Mutations in an antibody Fv directed at human proactivator polypeptide

Target, from human proactivator polypeptide: AYVSDVYCEVCEFLVKEVTKLIDNNKTEKEILDAFDKMCSKLPKSLSEECQEVVDTYGSSILSILLEEVSPELVCSMLHLCSGTRHHHHHH

Starting Fv: VH: QVQLQQSGAELVKPGASVKLSCTPSGFTSTRYFIQWVKQRPEQGLEWIGRIYRYSGRTKYDPKFQGKATITADTSSNTAYLQLSSLTSEDTAVYYCASQLEGDNVGLFLAYWGQGTTVTVSS VL: DIEMTQSPSSLGVSVGEKVTMSCKSSQNLFLLYFNKYQLAWYQQKPGQSPKLLIYWASTRASGVPDRFTGTGSGTDFTLTISSVKAEDLAVYYCQQGVFPYLTFGAGTKLELK

Predicted complex (target, then binder):
Amino acid sequence: AYVSDVYCEVCEFLVKEVTKLIDNNKTEKEILDAFDKMCSKLPKSLSEECQEVVDTYGSSILSILLEEVSPELVCSMLHLCSGTRHHHHHH
Amino acid sequence: QVQLQQSGAELVKPGASVKLSCTPSGFTSTRYFIQWVKQRPEQGLEWIGRIYRYSGRTKYDPKFQGKATITADTSSNTAYLQLSSLTSEDTAVYYCASQLEGDNVGLFLAYWGQGTTVTVSS
Amino acid sequence: DIEMTQSPSSLGVSVGEKVTMSCKSSQNLFLLYFNKYQLAWYQQKPGQSPKLLIYWASTRASGVPDRFTGTGSGTDFTLTISSVKAEDLAVYYCQQGVFPYLTFGAGTKLELK
Repeated sequence: AYVSDVYCEVCEFLVKEVTKLIDNNKTEKEILDAFDKMCSKLPKSLSEECQEVVDTYGSSILSILLEEVSPELVCSMLHLCSGTRHHHHHH
Repeated sequence: QVQLQQSGAELVKPGASVKLSCTPSGFTSTRYFIQWVKQRPEQGLEWIGRIYRYSGRTKYDPKFQGKATITADTSSNTAYLQLSSLTSEDTAVYYCASQLEGDNVGLFLAYWGQGTTVTVSS
Repeated sequence: DIEMTQSPSSLGVSVGEKVTMSCKSSQNLFLLYFNKYQLAWYQQKPGQSPKLLIYWASTRASGVPDRFTGTGSGTDFTLTISSVKAEDLAVYYCQQGVFPYLTFGAGTKLELK
């Protein structure tokens, strides 16, 4: 699977943030428009990768979560996180 | 129906710069990429890079860093490819292309402009 | 980077023949969310822009005749034309779309006898 620790960390953060907005009954448009603000919450070292992920995957993350897929599966399904033992060791 | 209209042919001298345009129509939102592709005479296709219309953010193939600059004008929906310090290696047809609407992950180039021929001659 | 290798570089055929051409990637192109491979095929006729033929390895684009079939899995992909027509004279390119880059193969030129 395609994996980078940076893209995985960004994806997991975005999943948490999108889940919060879904839980607060935000519309799809409101959530899609909020992605850049989400990226600004991350350290500058992750900012560029966050922006890349939101541009390519933002709508997919939202769609998967709206289909009620378990949040912990989203990033592996998009190949932004691996199911490998290396990522699990860091949690 | 999505269409991509490109600017006309360019005849330019080595060392100059050129700016090519691509104007999409028929998209229902701004949440799509415009990709740029180079094809030298009788050669294959090379991906140059892309711009996300909504954010204006770009991504380049490393081979084109410093050669190509991709921009967009939000008011006109037009994307641009600027090529700097032109050499004979830059003589090519340049295409813009875009994906099926709503599919940012697939990145399959469903719509293509007609191409712009750039000829660099001394 | 993902390298895309097409073979053969050119192929001579007669009208009505079945043809196959190969595209190999240096990495597996599977994307779990779509349960499909991030692989496309393009046709470029002389003097024309490329045209999308096949995406997700096996889905025909709108308007593409069913004589064009994409197959394959993992790293190995094939484009088949079941009965070649004169209008199929073109170069055929494969392309991977695995984030964050796009890569084309070098192309297979189909020449009619």

The site is largely helical. The heavy chain (HC) faces an acidic surface formed by target D33, D36, E52 and D55, while the light chain (LC) covers a more hydrophobic region including target Y7, Y57, I64, M77 and L78, beside the loop residue H79. Binder residues carry the prefix HC or LC and are numbered sequentially along each chain. All structures and binding effects described here are computed, and none is measured. Each mutant is made from, and compared with, the reference, which is the best design up to that point.

(1) Judged against the reference, the LC Y33N mutant's predicted hold on the target is far looser. LC Y33, in CDR-L1, lies against target I64, M77 and L78 and shares a main-chain hydrogen bond with M77. The mutant cannot be placed reliably on the target, so its contacts are unknown, but a short polar amide is probably a poor cover for this hydrophobic patch.

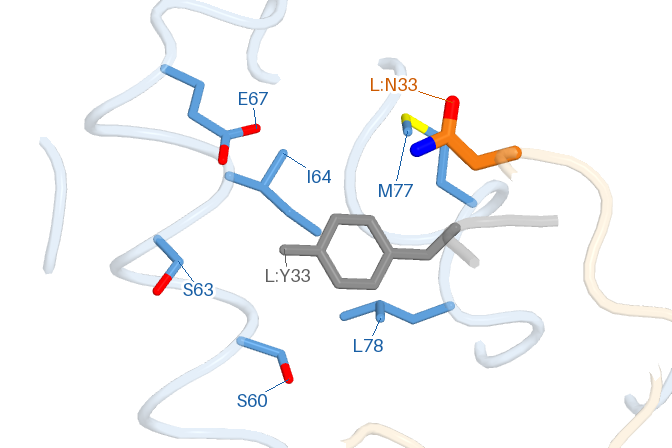
LC Y33N, overlaid on the reference pose near target I64, M77 and L78, with the old side chain gray, the new one orange and target residues blue. Here and below, any dashes link polar atoms that lie close in one sampled model; the text counts only contacts that most of the models share.

(2) Relative to the reference, HC F33L is predicted to make the Fv a far poorer binder. The CDR-H1 phenylalanine rests against target D55, whereas the leucine mutant yields no dependable binding geometry. Since leucine is also nonpolar, hydrophobicity alone appears insufficient here, and the flat ring may matter.

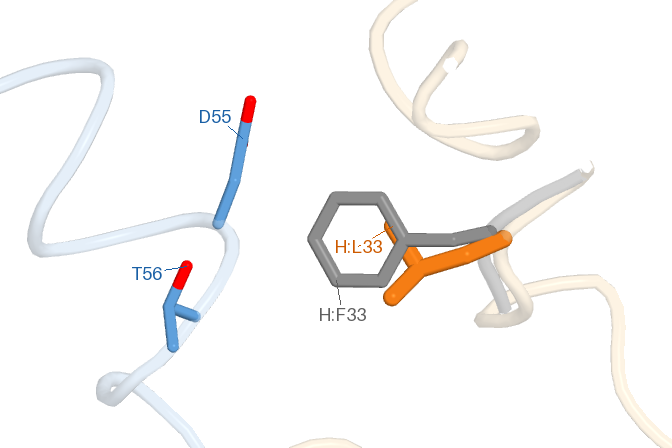
HC F33L, overlaid on the reference pose, with target D55 and T56.

(3) The complex formed with the LC Y33S mutant is expected to be looser than with the reference. Its arrangement on the target is uncertain. Serine retains a hydroxyl but, like asparagine, lacks the ring that spans target I64, M77 and L78, which suggests that the body of the tyrosine is important.

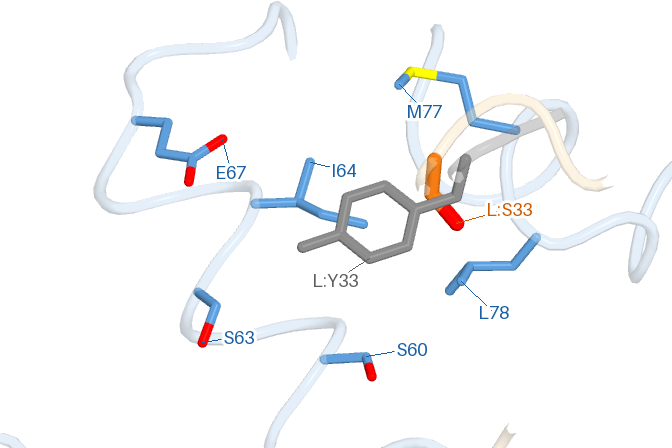
LC Y33S with target I64, E67, M77 and L78.

(4) The joint effect of HC R31I, HC S55K and LC F30V is to weaken predicted binding greatly. In the reference, HC R31 forms a salt bridge with target D33, HC S55 hydrogen-bonds to target D55, and the LC F30 backbone bonds to target H79. No trustworthy pose emerges for the mutant. Isoleucine cannot keep the salt bridge, but the loss cannot be assigned to any single mutation.

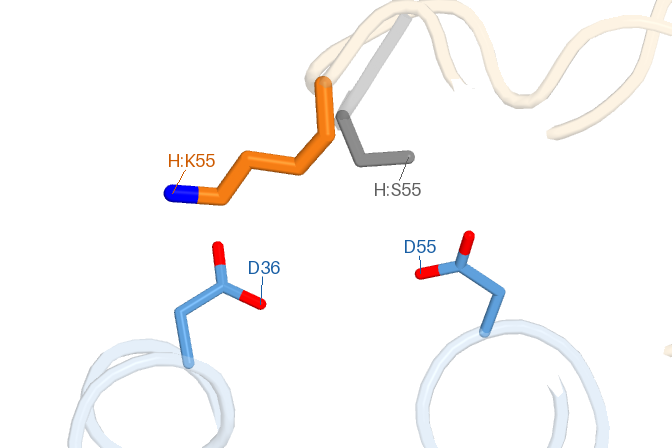
HC S55K, overlaid on the reference pose, with target D36 and D55.

(5) LC L32A, when placed in the reference, leaves computed binding about where it was. Alanine still touches target M77, as the CDR-L1 leucine does, although the backbone hydrogen bond to target H79 disappears. Neither that bond nor the longer side chain seems essential. The leucine is retained.

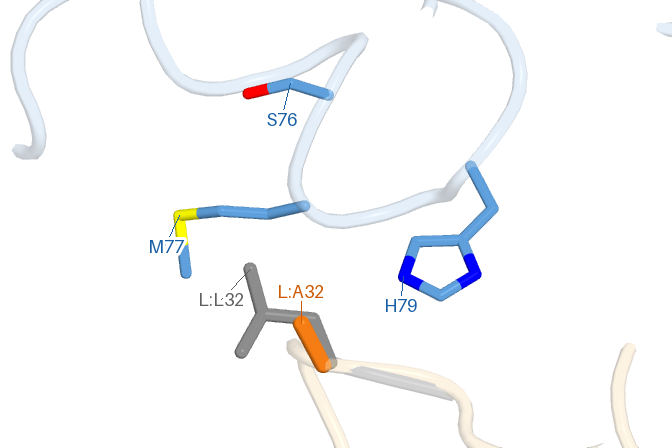
LC L32A with target S76, M77 and H79.

(6) Modelling LC G97F suggests better binding to the target. Glycine at this CDR-L3 position makes no persistent contact, whereas phenylalanine reaches target T56, and HC V105 gives up its own contact with that threonine. The ring plausibly fills the space beside the threonine more effectively. This mutant becomes the reference.

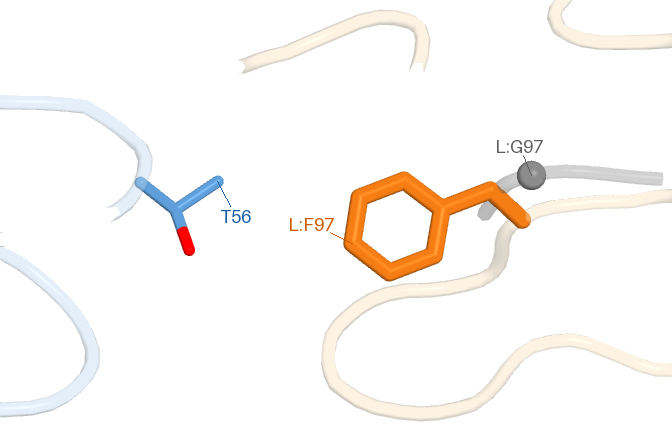
LC G97F with target T56.

(7) Against the new reference, the HC S55N mutant has a firmer predicted hold on the target. Both serine and asparagine at this CDR-H2 position hydrogen-bond to target D55, so the contacts alone do not explain the gain. The longer amide may meet the carboxylate at a better distance or angle. The mutation is carried forward.

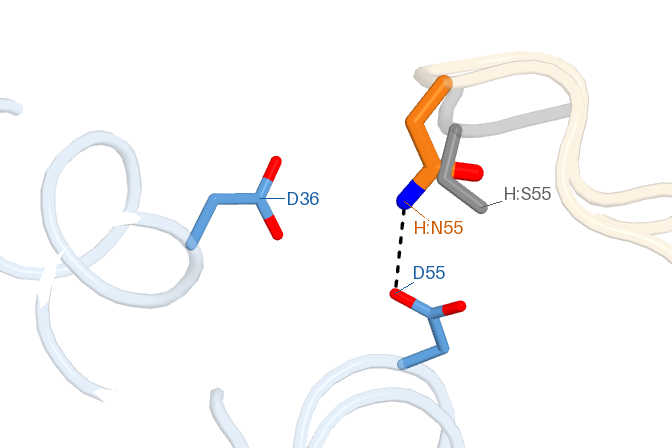
HC S55N with target D36 and D55.

(8) HC K59Y is expected to make the Fv a poorer binder than the reference. The CDR-H2 lysine lies along target E52 and forms a salt bridge with it. Tyrosine preserves the packing and adds a hydrogen bond to target D55, but removes the positive charge. On this acidic surface, a neutral hydrogen bond apparently does not repay the lost ion pair, and the lysine stays.

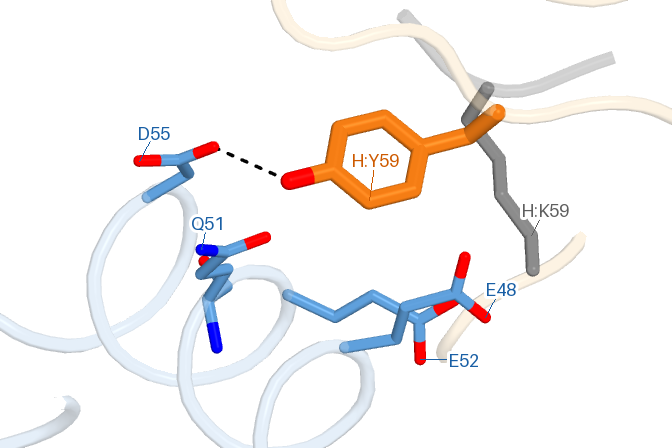
HC K59Y with target E48, Q51, E52 and D55.

(9) The modelled complex bearing HC F33S is likely looser than the reference complex. Serine makes no lasting contact where the ring meets target D55. Elsewhere, HC Y54 gains a hydrogen bond to target D55, and HC R31 loses its salt bridge to target D33. Together with the leucine result, this suggests that the phenylalanine both packs against the target and helps to seat nearby residues.

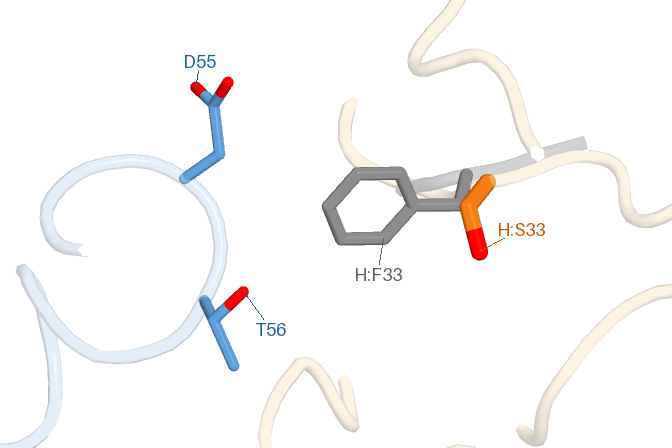
HC F33S with target D55 and T56.

(10) The predicted effect of LC L31I is to strengthen binding. In the current reference, this CDR-L1 leucine contacts only target L78, while isoleucine contacts both L78 and H79. The side chains are equal in size and similarly nonpolar, so branching closer to the backbone probably gives a better fit where the target helix runs into the loop. The mutation is kept.

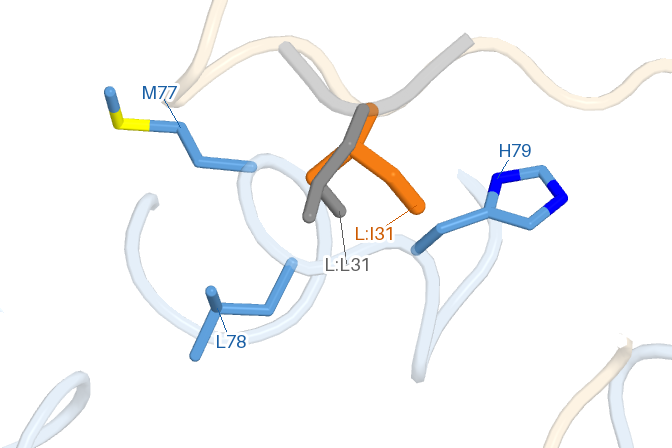
LC L31I with target M77, L78 and H79.

(11) LC L29F, LC F34Y and LC F99I, placed together in the reference, shift computed binding favorably. LC F29 packs against target H79, where leucine has no stable contact. LC Y34 hydrogen-bonds to target S60, presumably through its added hydroxyl, whereas phenylalanine only grazes S60 and L78. The smaller LC I99, in CDR-L3, retains target Y7, E52, V53 and Y57 but releases T56 and L80. Nearby, HC F33 gains contact with target T56, LC P100 meets target E52, and the LC N28 backbone bonds to target H79, which LC I31 no longer touches. The separate contributions are unresolved, and all three mutations are carried forward.

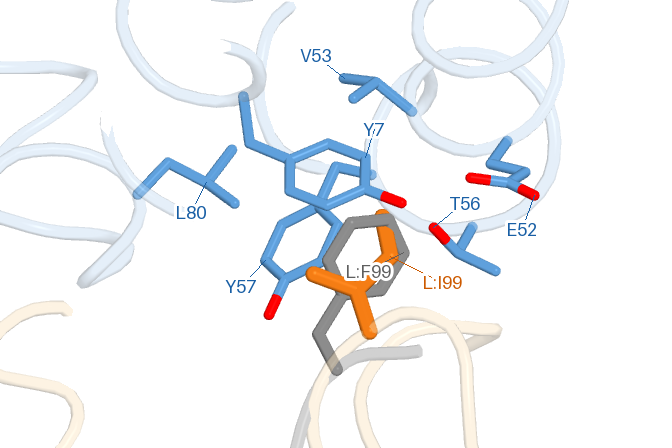
LC F99I with target Y7, E52, V53, T56, Y57 and L80.

(12) Modelling HC Y52F suggests essentially unchanged binding. Either ring at this CDR-H2 position sits against target D55, so the tyrosine hydroxyl seems to contribute little. The reference keeps its tyrosine.

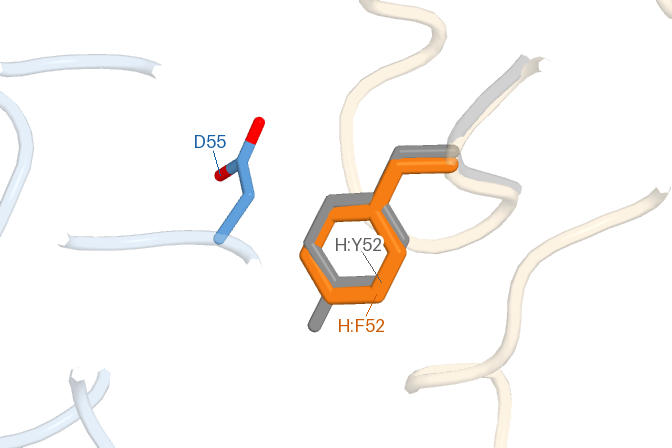
HC Y52F with target D55.

(13) With LC F30K, LC F97A and LC I99P, the Fv's predicted hold on the target is far looser than that of the reference. LC K30 merely brushes target H79, without the earlier backbone hydrogen bond, and LC A97 no longer reaches target T56. LC P99 contacts target T56 and Y57 but leaves Y7, E52 and V53. HC R31 gains packing with target L32, but HC F33 parts from target T56, LC N28 from target H79, and LC Y33 from target L78. Reduced CDR-L3 packing is a plausible cause, although the mutations cannot be separated.

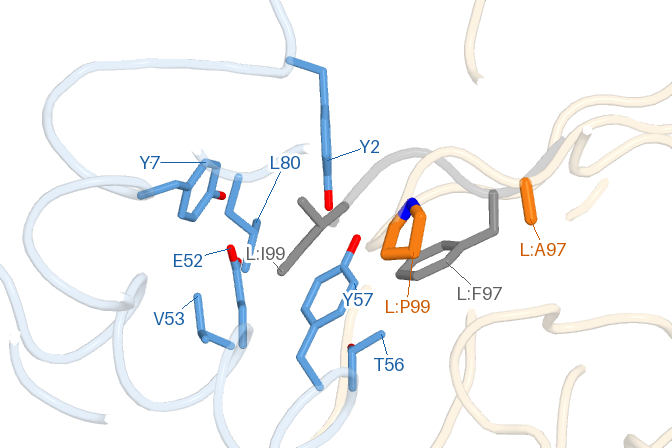
LC I99P and LC F97A with target Y7, E52, V53, T56 and Y57.

(14) Relative to the reference, LC F30T is computed to give a poorer binder. Threonine preserves the backbone hydrogen bond to target H79, so the local contact does not account for the result. Packing is lost elsewhere, between HC K59 and target E52 and between LC Y33 and target L78. The phenylalanine, which is retained, may act indirectly by supporting the shape of CDR-L1.

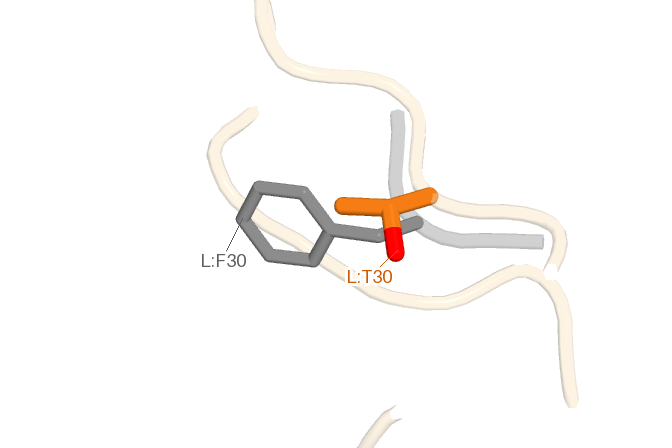
LC F30T, with no target residue near enough to be drawn.

(15) The complex bearing HC N104G is predicted to be about as tight as the reference complex. The CDR-H3 asparagine bonds to the backbone of target D55 and lies against T56, while glycine only skims target T56 and S60. The asparagine's contacts thus appear dispensable, or their loss is offset. LC Y33 again loses target L78, suggesting that this loss alone does not explain the preceding result. The mutation is not adopted.

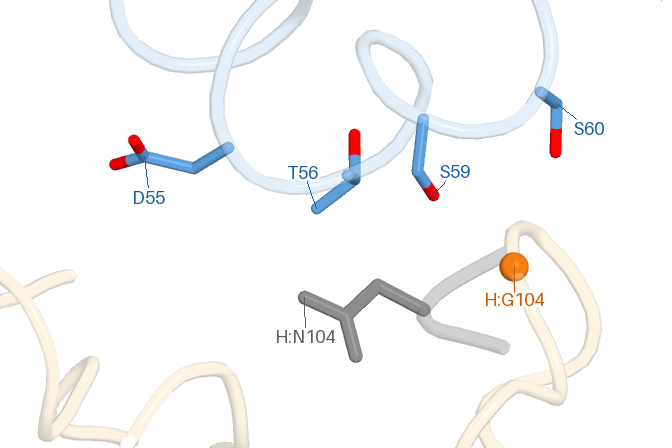
HC N104G with target D55, T56 and S60.

(16) The expected effect of LC L102I is to leave binding much as it is. Neither residue at this CDR-L3 position contacts the target consistently. The same exchange improves the prediction at LC position 31, but here the altered branching presumably has no target surface to fit against. The reference is unchanged.

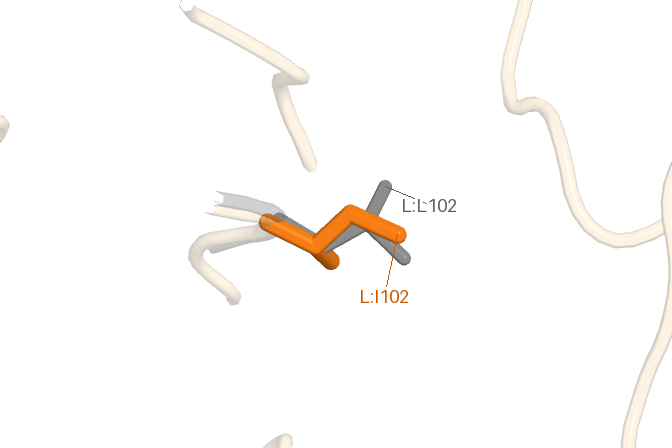
LC L102I, with no target residue within drawing range.

(17) HC Y54L, when placed in the reference, leaves predicted binding roughly where it was. The CDR-H2 tyrosine hydrogen-bonds to target D33, and leucine makes no sustained contact. The bond may be worth little because water can satisfy the carboxylate equally well. The tyrosine is retained.

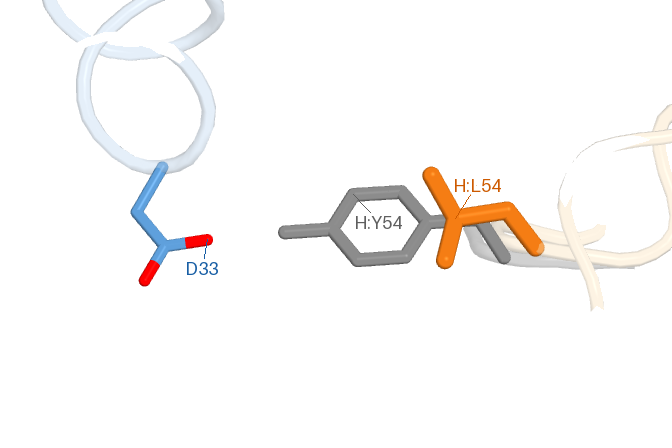
HC Y54L with target D33.

The best design overall is mutant 11, which carries HC S55N together with LC L29F, L31I, F34Y, G97F and F99I. It is predicted to bind far better than the starting Fv, and its interface is modelled with confidence.

Final Fv: VH: QVQLQQSGAELVKPGASVKLSCTPSGFTSTRYFIQWVKQRPEQGLEWIGRIYRYNGRTKYDPKFQGKATITADTSSNTAYLQLSSLTSEDTAVYYCASQLEGDNVGLFLAYWGQGTTVTVSS VL: DIEMTQSPSSLGVSVGEKVTMSCKSSQNFFILYYNKYQLAWYQQKPGQSPKLLIYWASTRASGVPDRFTGTGSGTDFTLTISSVKAEDLAVYYCQQFVIPYLTFGAGTKLELK

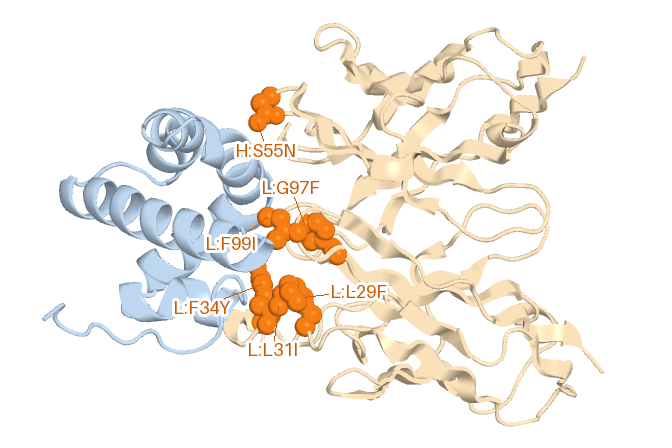
The whole final complex, with the target pale blue, the binder pale orange and the side chains that differ from the start as orange spheres.

On the acidic surface of the target, the predictions favor positive charge and hydrogen-bond donors around aromatic packing. In the final model, HC R31 pairs with target D33, HC R57 with target D36 and D55, and HC K59 with target E48 while lying against E52; of these, only the lysine is tested alone. Near target D55, phenylalanine is preferred at HC 33 and asparagine at HC 55, and either tyrosine or phenylalanine serves at HC 52.

On the more hydrophobic region, the predictions favor large or well-fitted side chains: tyrosine at LC 33 over target I64, M77 and L78, isoleucine at LC 31 against target L78, and phenylalanine at LC 97 against target T56. Phenylalanine is also preferred to threonine at LC 30, although it contacts target H79 through its backbone. LC F29, Y34 and I99 are favored as a set.

The predictions argue against replacing the rings at HC 33, LC 30 and LC 33 with smaller side chains, or trading the charge of HC K59 for a neutral hydrogen bond. The substitutions tried at HC 54, HC 104, LC 32 and LC 102 are tolerated but bring no predicted gain.